Side-chain swaps in a minibinder against a Mucorales dioxygenase

We begin with a 63-residue minibinder that lays two strands along strands of its target and rests two helices against the neighboring surface. The target is subunit B of a class III extradiol ring-cleavage dioxygenase from Mucorales, possibly just one domain of it. Every structure and binding effect here is a prediction, and nothing has been measured.

Here is the target: MTTTRAPVFFVSHGGPNLLEDKEKPGDFYSWFGKYLKNKVKPKAIVIISAHWQGSGKNGVFVDTSETPKLIYDFYNFPQRYYEETWDHQGEPVLAEKVIGLLKKAGINATGQEYGNDHGVWVPLKRAMKSNKDIPIVEVSTFSHEDMPMHTKMGEALAPLR

And here is the starting binder: QSFIDIMRRGYGFIILVGDGGDDDDDDDDEAIIVDYDDDGAPSLSPEDLADVREFIRAVLKRN

A model of the two together, with the target as the first chain:
Amino acid sequence: MTTTRAPVFFVSHGGPNLLEDKEKPGDFYSWFGKYLKNKVKPKAIVIISAHWQGSGKNGVFVDTSETPKLIYDFYNFPQRYYEETWDHQGEPVLAEKVIGLLKKAGINATGQEYGNDHGVWVPLKRAMKSNKDIPIVEVSTFSHEDMPMHTKMGEALAPLR
Amino acid sequence: QSFIDIMRRGYGFIILVGDGGDDDDDDDDEAIIVDYDDDGAPSLSPEDLADVREFIRAVLKRN
Repeated sequence: MTTTRAPVFFVSHGGPNLLEDKEKPGDFYSWFGKYLKNKVKPKAIVIISAHWQGSGKNGVFVDTSETPKLIYDFYNFPQRYYEETWDHQGEPVLAEKVIGLLKKAGINATGQEYGNDHGVWVPLKRAMKSNKDIPIVEVSTFSHEDMPMHTKMGEALAPLR
Repeated sequence: QSFIDIMRRGYGFIILVGDGGDDDDDDDDEAIIVDYDDDGAPSLSPEDLADVREFIRAVLKRN
């Protein structure tokens, strides 16, 4: 049996107008949705968003919502974007596993029921449209820019693959 | 710049949770970087990409 681990993705997400984008990056997200649903079928998606930042020097937050709310953290867009809804699921059990991995690496990881900012829900809704099967867990960054600490965060999350 | 400054410009990092495959074909462990500005052109400098790749290598690392 040959199993190849899926690649990791670092992607531009743009603003909420991505929901209607038919070229770039829209073409990528059209492909990505099919890739997720038909080829990889991951148990879940863990996504790191810089629009959510931990507190203190060593803090990271993990969203523990079972049904994450959408956060409309953008301005000066047509009203229809603030009216978007998306029925999808978080995964509190996975969120606690993520917290545990980060804590094992010495990071002050804590959970809270935050929801999903636009950097998370816009691209993933664009990719998948409806999503009944693949839970999504959002993770913050640190509140600072230190690369060695972010590298440690990345190493801690490697077992999720 | 830094990885976080780059992400704040409108990027996200996605990990697909799996069963922890033990296939030893490491040549297929990759990252896909999707980088567009408003005109559909890459916006990341070589320095930006180096920081992004450093974080990627950390996540791709096996135990």

The binder's first strand, Y11 to V17, makes backbone hydrogen bonds with target F9 and V11 on one side and target K43, A44, V46 and I48 on the other. Its second strand pairs with target V8, F10 and S12. The first helix lies between target F10 and E145, and the second runs past target M147, G154 and E155. Each mutant is made from the best design so far, which we call the baseline, and is compared with it.

Our first mutant carries F13→V and I32→K, and it ranks about the same, so the baseline stays. In the first strand, valine gives up the ring's contact with target V8 but still meets F10 and I48. In the second, lysine touches target P7 and F9 as isoleucine does, presumably through its hydrocarbon stem. Both keep their backbone pairing.

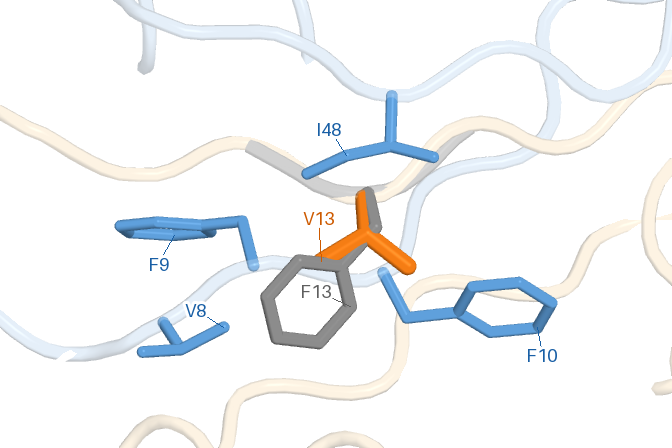
Binder swap F13→V beside target V8, F10 and I48, with the old side chain gray, the new one orange and target residues blue. Here and below, any dashes link polar atoms that lie close in one sampled model; the description keeps to bonds found in a majority of the models.

Next come I4→L, R8→K and F13→V, which together are predicted to improve binding. In the first helix, leucine trades target T141 and H150 for Q53, S143 and H144, and both it and binder D5 gain a backbone hydrogen bond to target E145. Lysine only grazes the target, losing arginine's hydrogen bond to Q53 and salt bridge with E145. Valine behaves as before, which hints that the gain comes from the helix, though no swap is isolated. All three enter the baseline.

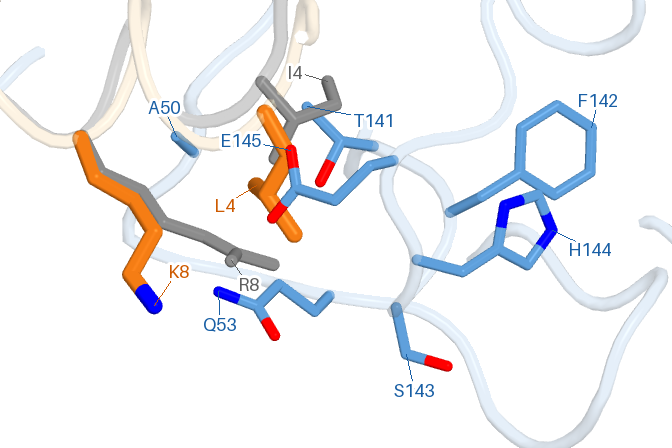
Binder swaps I4→L and R8→K near target Q53, S143, H144 and E145.

With Y11→L, I15→T, D25→R and D51→N, computed binding drops sharply. No reliable bound structure emerges, so we have only the old contacts. Binder Y11 lies along target F10, V11 and S12, and binder I15 meets target L157; the two aspartates brush target T3 and touch M147. Losing nonpolar bulk from the first strand is one plausible cause.

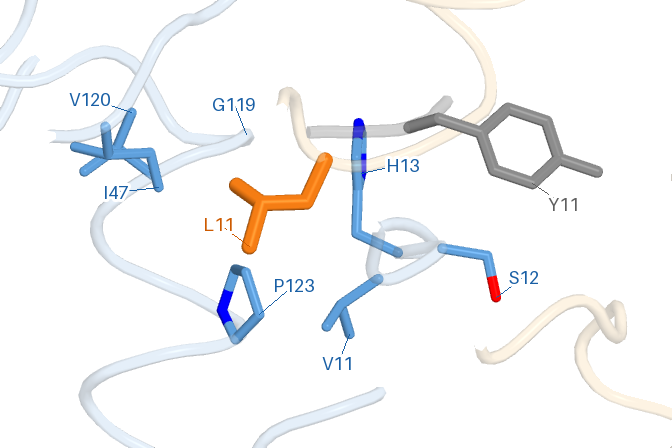
Binder swap Y11→L with target V11, S12 and H13.

The combination V13→W, D28→Y and I32→N ranks far worse, and its placement on the target is also uncertain. Valine and phenylalanine both fit beside target F10 and I48, but tryptophan may be too large. Asparagine brings a polar group to nonpolar target P7 and F9, and tyrosine removes a negative charge near target R5 and R161.

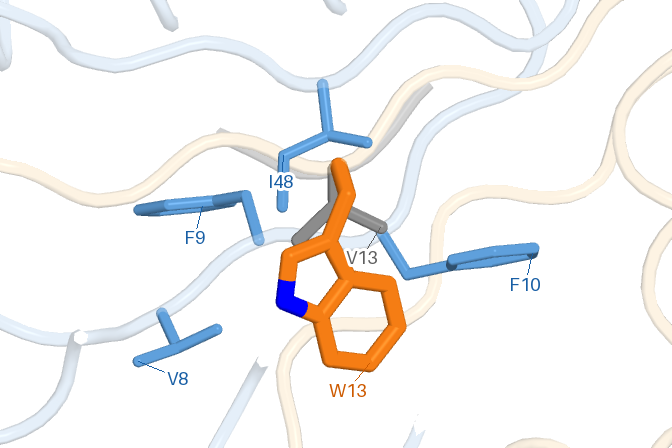
Binder swap V13→W with target V8, F10 and I48.

Now take V13→E, I33→L, E54→N and A58→I, which are predicted to be very harmful. There is no dependable complex to inspect, but glutamate would bring a charge against target F10 and I48, and isoleucine might crowd target G154 where alanine fits. The swaps at binder 33 and 54 alter residues touching target F10 and M147, so the blame could be shared.

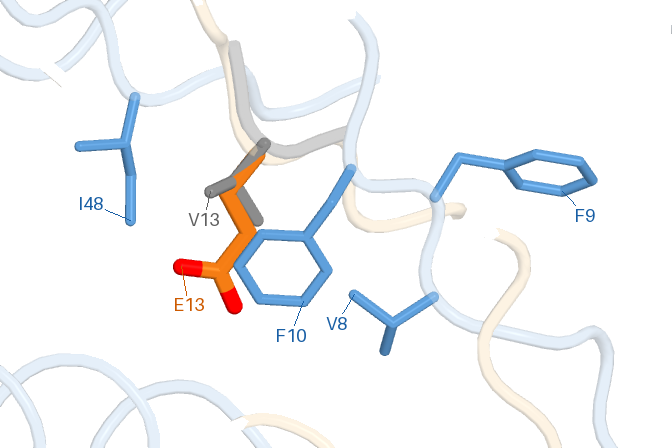
Binder swap V13→E with target F10 and I48.

Swapping Y11→H, D23→V and F55→Y is predicted to weaken binding greatly, again leaving the bound arrangement unresolved. Binder F55 sits against target I48, H150 and G154, where an added hydroxyl might lack room or a partner. Histidine offers a smaller ring to the target stretch from F10 to S12. Binder D23 has no lasting contact to lose.

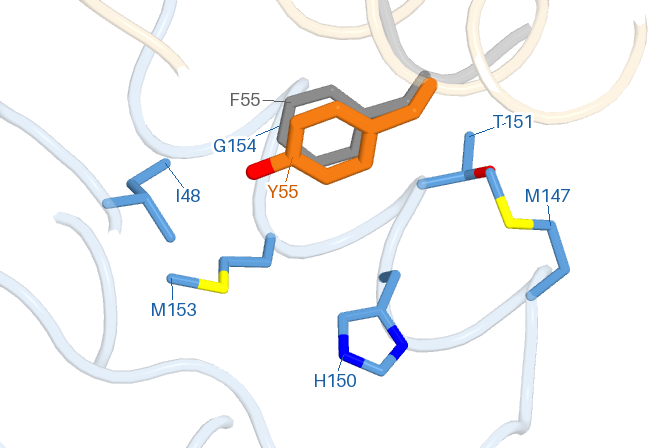
Binder swap F55→Y among target I48, H150 and G154.

The mutant with L4→H, D24→H, I32→V and A58→N ranks much worse. Yet binder H4 hydrogen-bonds to target Q53, T141 and E145, binder H24 reaches target R5, and valine preserves the strand contacts. In the second helix, asparagine loses target G154 and nearby binder F55 loses target I48. Perhaps that helix sits less snugly; in any case, added hydrogen bonds do not guarantee a better design.

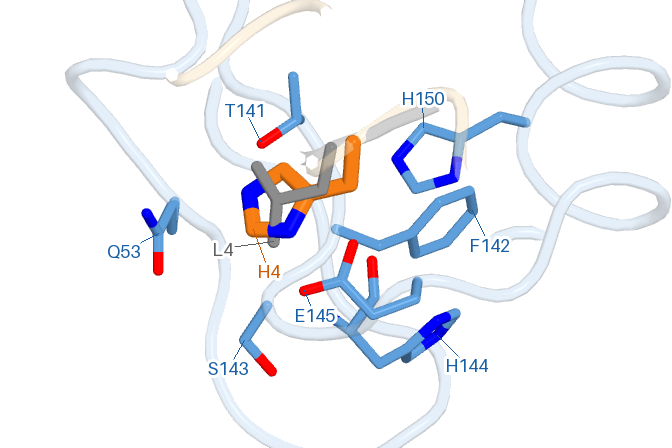
Binder swap L4→H near target Q53, T141 and E145.

Pairing I15→Y with I56→V is predicted to impair binding. Tyrosine keeps target L157, reaches V8 and R161, and hydrogen-bonds to the backbone of G154, while valine moves from target V8 to F10. Meanwhile binder E54 loses target M147, and binder F55 exchanges target I48 for F10 and T151. The new ring may be intruding on the second helix's space.

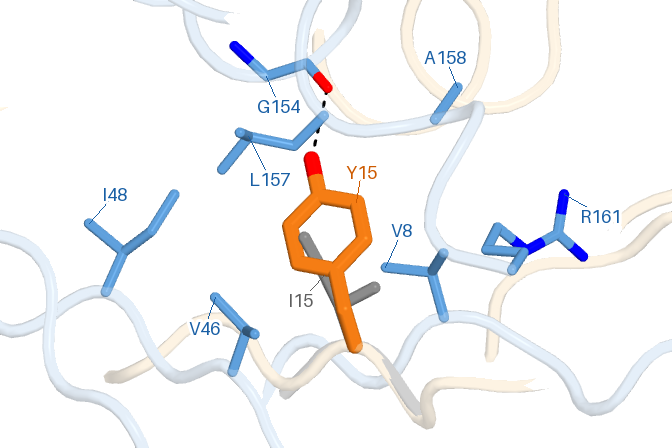
Binder swap I15→Y among target V8, G154, L157 and R161.

For V17→Y and A31→F, computed binding goes down. At the end of the first strand, tyrosine extends to target L94 and L160, and in the second strand phenylalanine settles against target V8. But binder G18 loses its backbone bond to target L160, and binder L16 loses target F9. The extra bulk seems to come at its neighbors' expense.

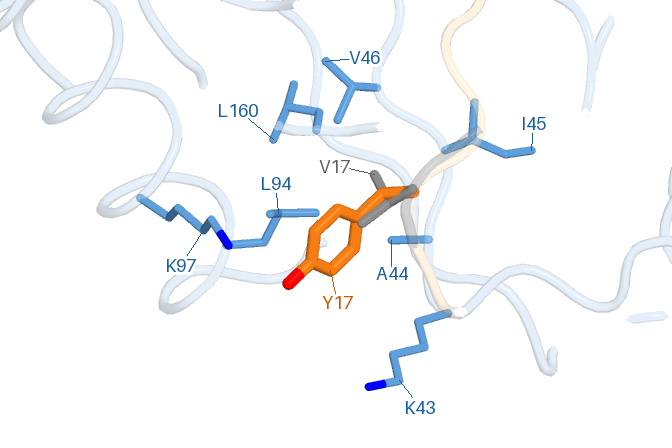
Binder swap V17→Y with target K43, A44, L94 and L160.

We turn to L4→Y, L16→T and D22→N, predicted to impair binding severely. Binder L16 fills a nonpolar patch formed by target A6, F9, L36, V40, P42 and I45. Threonine hydrogen-bonds to the backbone of target P7 but no longer reaches A6, L36 or I45, a likely cost. Tyrosine may contribute by losing the backbone bond to target E145, while the loop asparagine makes no persistent contact.

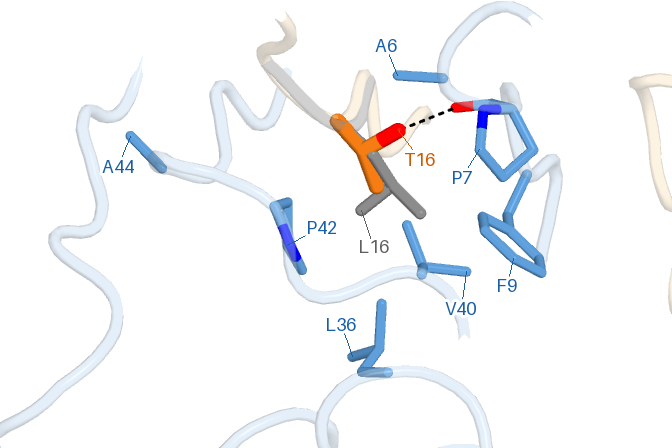
Binder swap L16→T with target P7, F9, L36 and P42.

Together, M7→E, I15→L, Y36→M and L60→F rank far worse and give no trustworthy complex. Binder M7 lies against target F10, I48 and S49, a largely nonpolar site that probably suits a charge poorly. The other swaps reshape side chains that touch target L157, K24 and V8, respectively, and we cannot separate their effects.

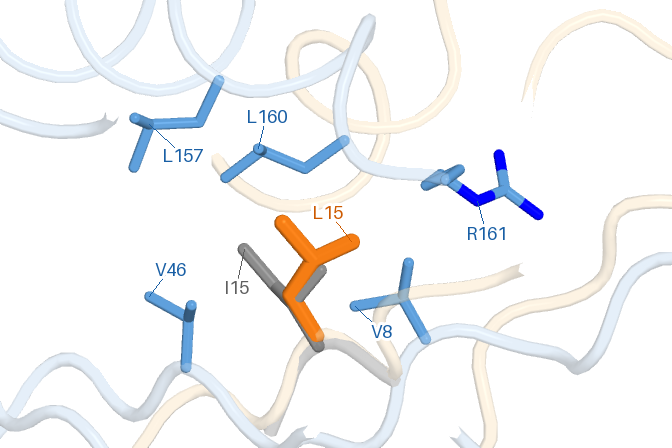
Binder swap I15→L near target V46 and L157.

The set I14→V, L16→V and V34→D is predicted to weaken binding. Backbone pairing survives, and binder V14 still touches target F32 and I47. However, binder V16 falls short of target L36, V40 and I45, while aspartate loses target V11 and puts a charge beside F28. As with threonine, a shorter residue 16 appears to leave its patch underfilled.

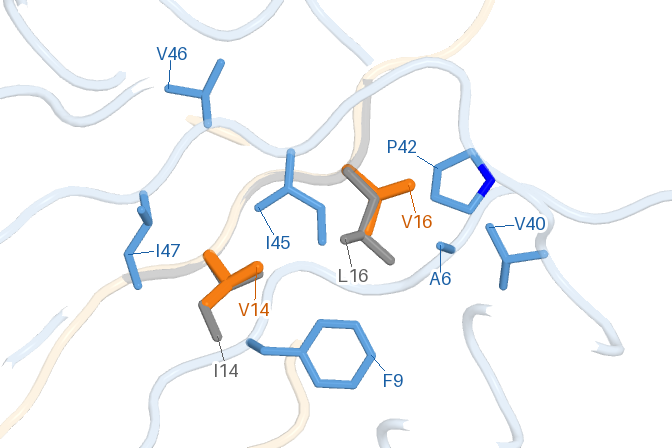
Binder swaps L16→V and I14→V with target F9, V40, I45 and I47.

With M7→Y, D28→E, V59→I and L60→Y, computed binding falls steeply, and the binder cannot be placed with confidence. Every side chain grows: residue 7 beside target F10 and I48, residue 28 beside target R5, and residues 59 and 60 beside target V8. Crowding is a reasonable guess, though we have no structure to confirm it.

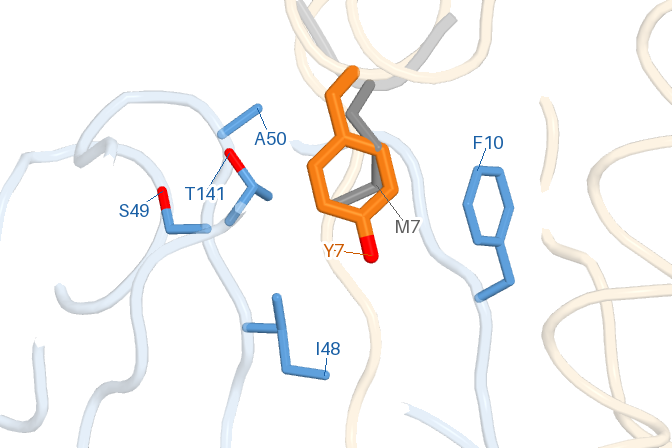
Binder swap M7→Y with target F10, I48 and S49.

Now consider G12→V and I56→L, which are predicted to strengthen binding. Glycine in the first strand offers only a backbone bond to target V11. Valine keeps that bond and adds contact with target H13, I47, S49 and G119, apparently filling vacant space with a side chain well suited to strands. In the second helix, leucine holds target V8 and also reaches F10. Either swap could be helping, and both join the baseline.

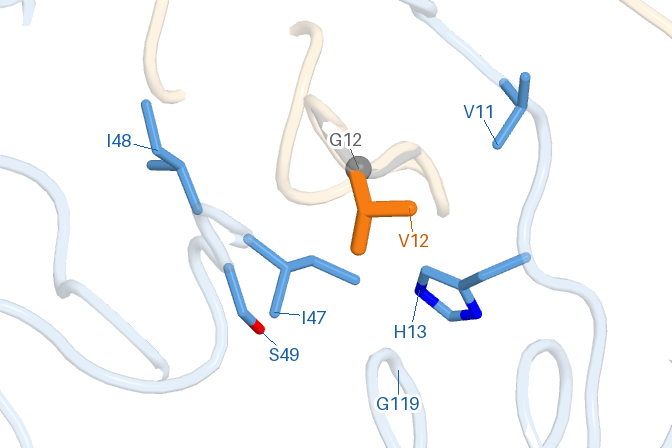
Binder swap G12→V among target H13, I47, S49 and G119.

The swaps L4→Q and D23→Q are predicted to be harmless but bring no gain, so we keep the baseline. Binder Q4 gives up target Q53 and S143 for hydrogen bonds to T141 and the backbone of F142, and binder K8 finds a salt bridge with target E145. Binder Q23 has no regular partner. The gains and losses may simply balance on this polar surface.

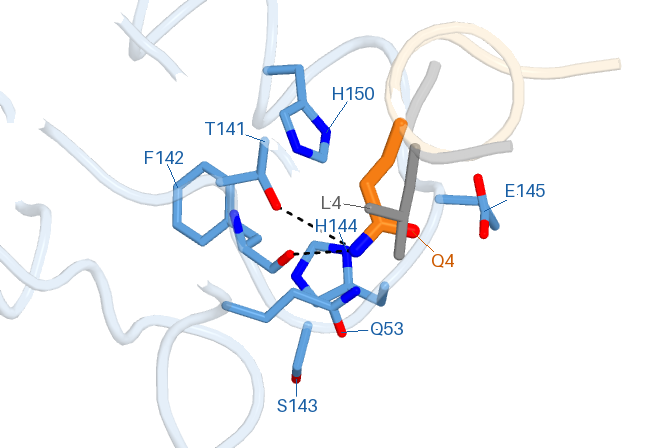
Binder swap L4→Q near target T141, F142 and E145.

A mutant combining I14→W and F55→S ranks worse. Tryptophan retains target F32 and I47 and spreads to other nonpolar residues, including L36, I45 and L124. Serine, though, loses the ring's contacts with target H150 and G154, and binder L4 slips away from target Q53 and S143. These losses may outweigh whatever tryptophan offers, but its effect alone is unknown.

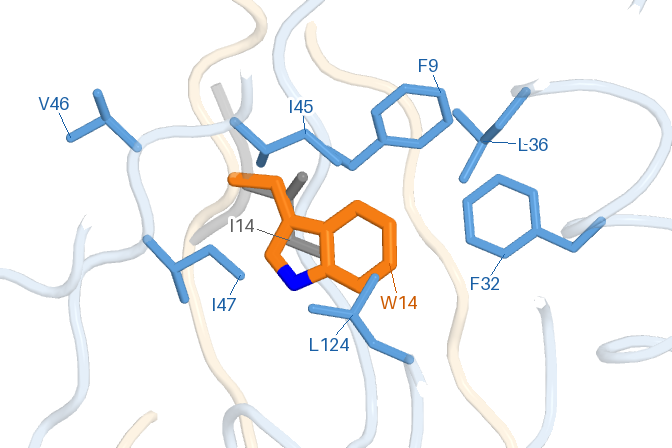
Binder swap I14→W among target F32, L36, I47 and L124.

Making M7→F, D28→N and V52→L is predicted to be strongly harmful. Phenylalanine keeps target F10 and I48 and adds A50, asparagine stays by target T4, and leucine stays by F10. Elsewhere, binder L4 loses target S143 and binder L56 loses target V8. Such modest shifts do not explain so large a drop.

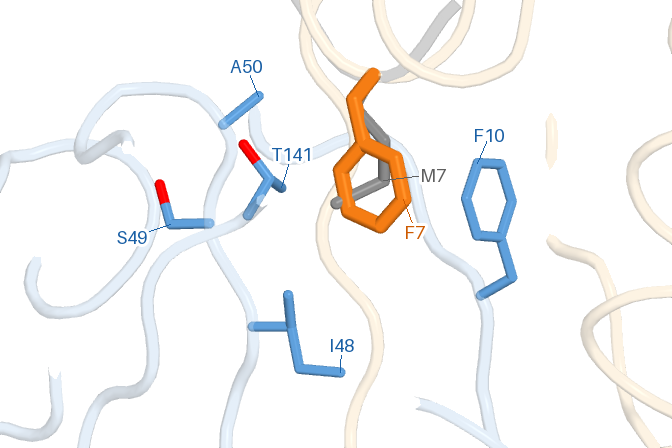
Binder swap M7→F with target F10, I48 and A50.

With V34→I, Y36→F, D51→I and N63→Q, computed binding goes up. Binder I34 preserves the strand pairing and the contacts with target V11 and F28. In the following loop, phenylalanine leaves target K24 and lies against S12, P25 and Y29. Binder I51 replaces a charge beside target M147, and the terminal glutamine shifts from target E155 to P159. A better match between nonpolar surfaces may explain the gain, which comes even though the first helix loses its backbone bonds to target E145. All four swaps are kept.

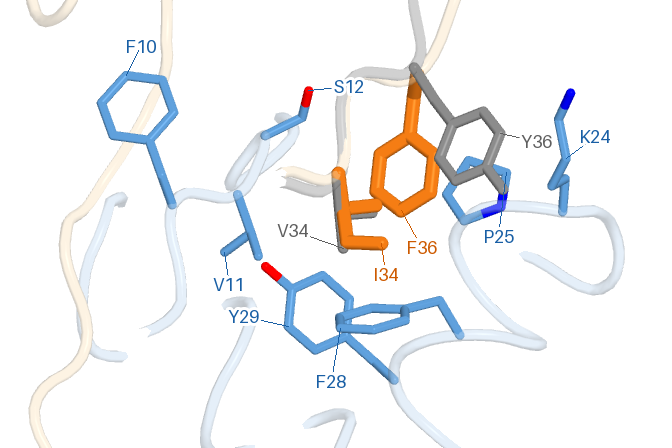
Binder swaps V34→I and Y36→F with target V11, P25, F28 and Y29.

That mutant is the best design overall, and it ranks far better than the start. It carries I4→L, R8→K, G12→V, F13→V, V34→I, Y36→F, D51→I, I56→L and N63→Q, and its interface is predicted with confidence.

Its sequence is: QSFLDIMKRGYVVIILVGDGGDDDDDDDDEAIIIDFDDDGAPSLSPEDLAIVREFLRAVLKRQ

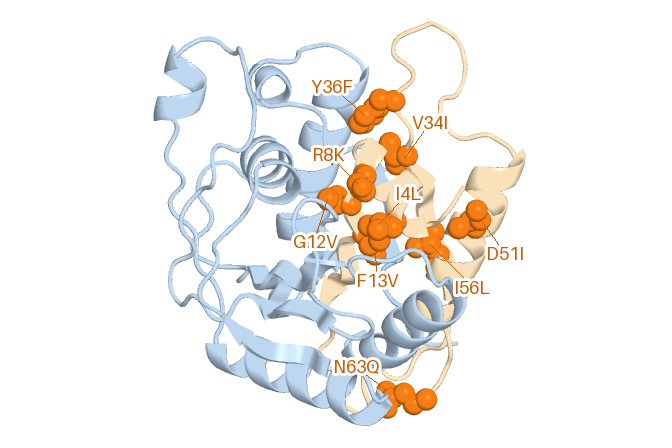
The whole final complex, with the target pale blue, the binder pale orange and side chains that differ from the start shown as orange spheres.

So what does this target want? Since the swaps always come in groups, our reading of each position is an inference. The predictions favor a binder whose strands, residues 11 to 17 and 30 to 34, pair with the target's backbone and present fitted nonpolar side chains. That means tyrosine at 11, valine at 12, valine or phenylalanine at 13, isoleucine at 14, 15 and 34, and a leucine at 16 long enough to reach target L36 and I45. Around the strands, they favor binder M7 against target F10 and I48, binder F36 near target Y29, and a second helix offering I51, F55, L56 and a small A58. Binder position 4 faces a polar surface and accepts leucine or glutamine.

The designs predicted to bind less well show what to avoid in the binder: charges at 7, 13 or 34, shorter side chains at 16 or 55, rings at 7, 15 or 17, tryptophan at 13 and extra bulk at 58. The predictions favor nonpolar side chains that fill the available space while leaving the strand pairing intact.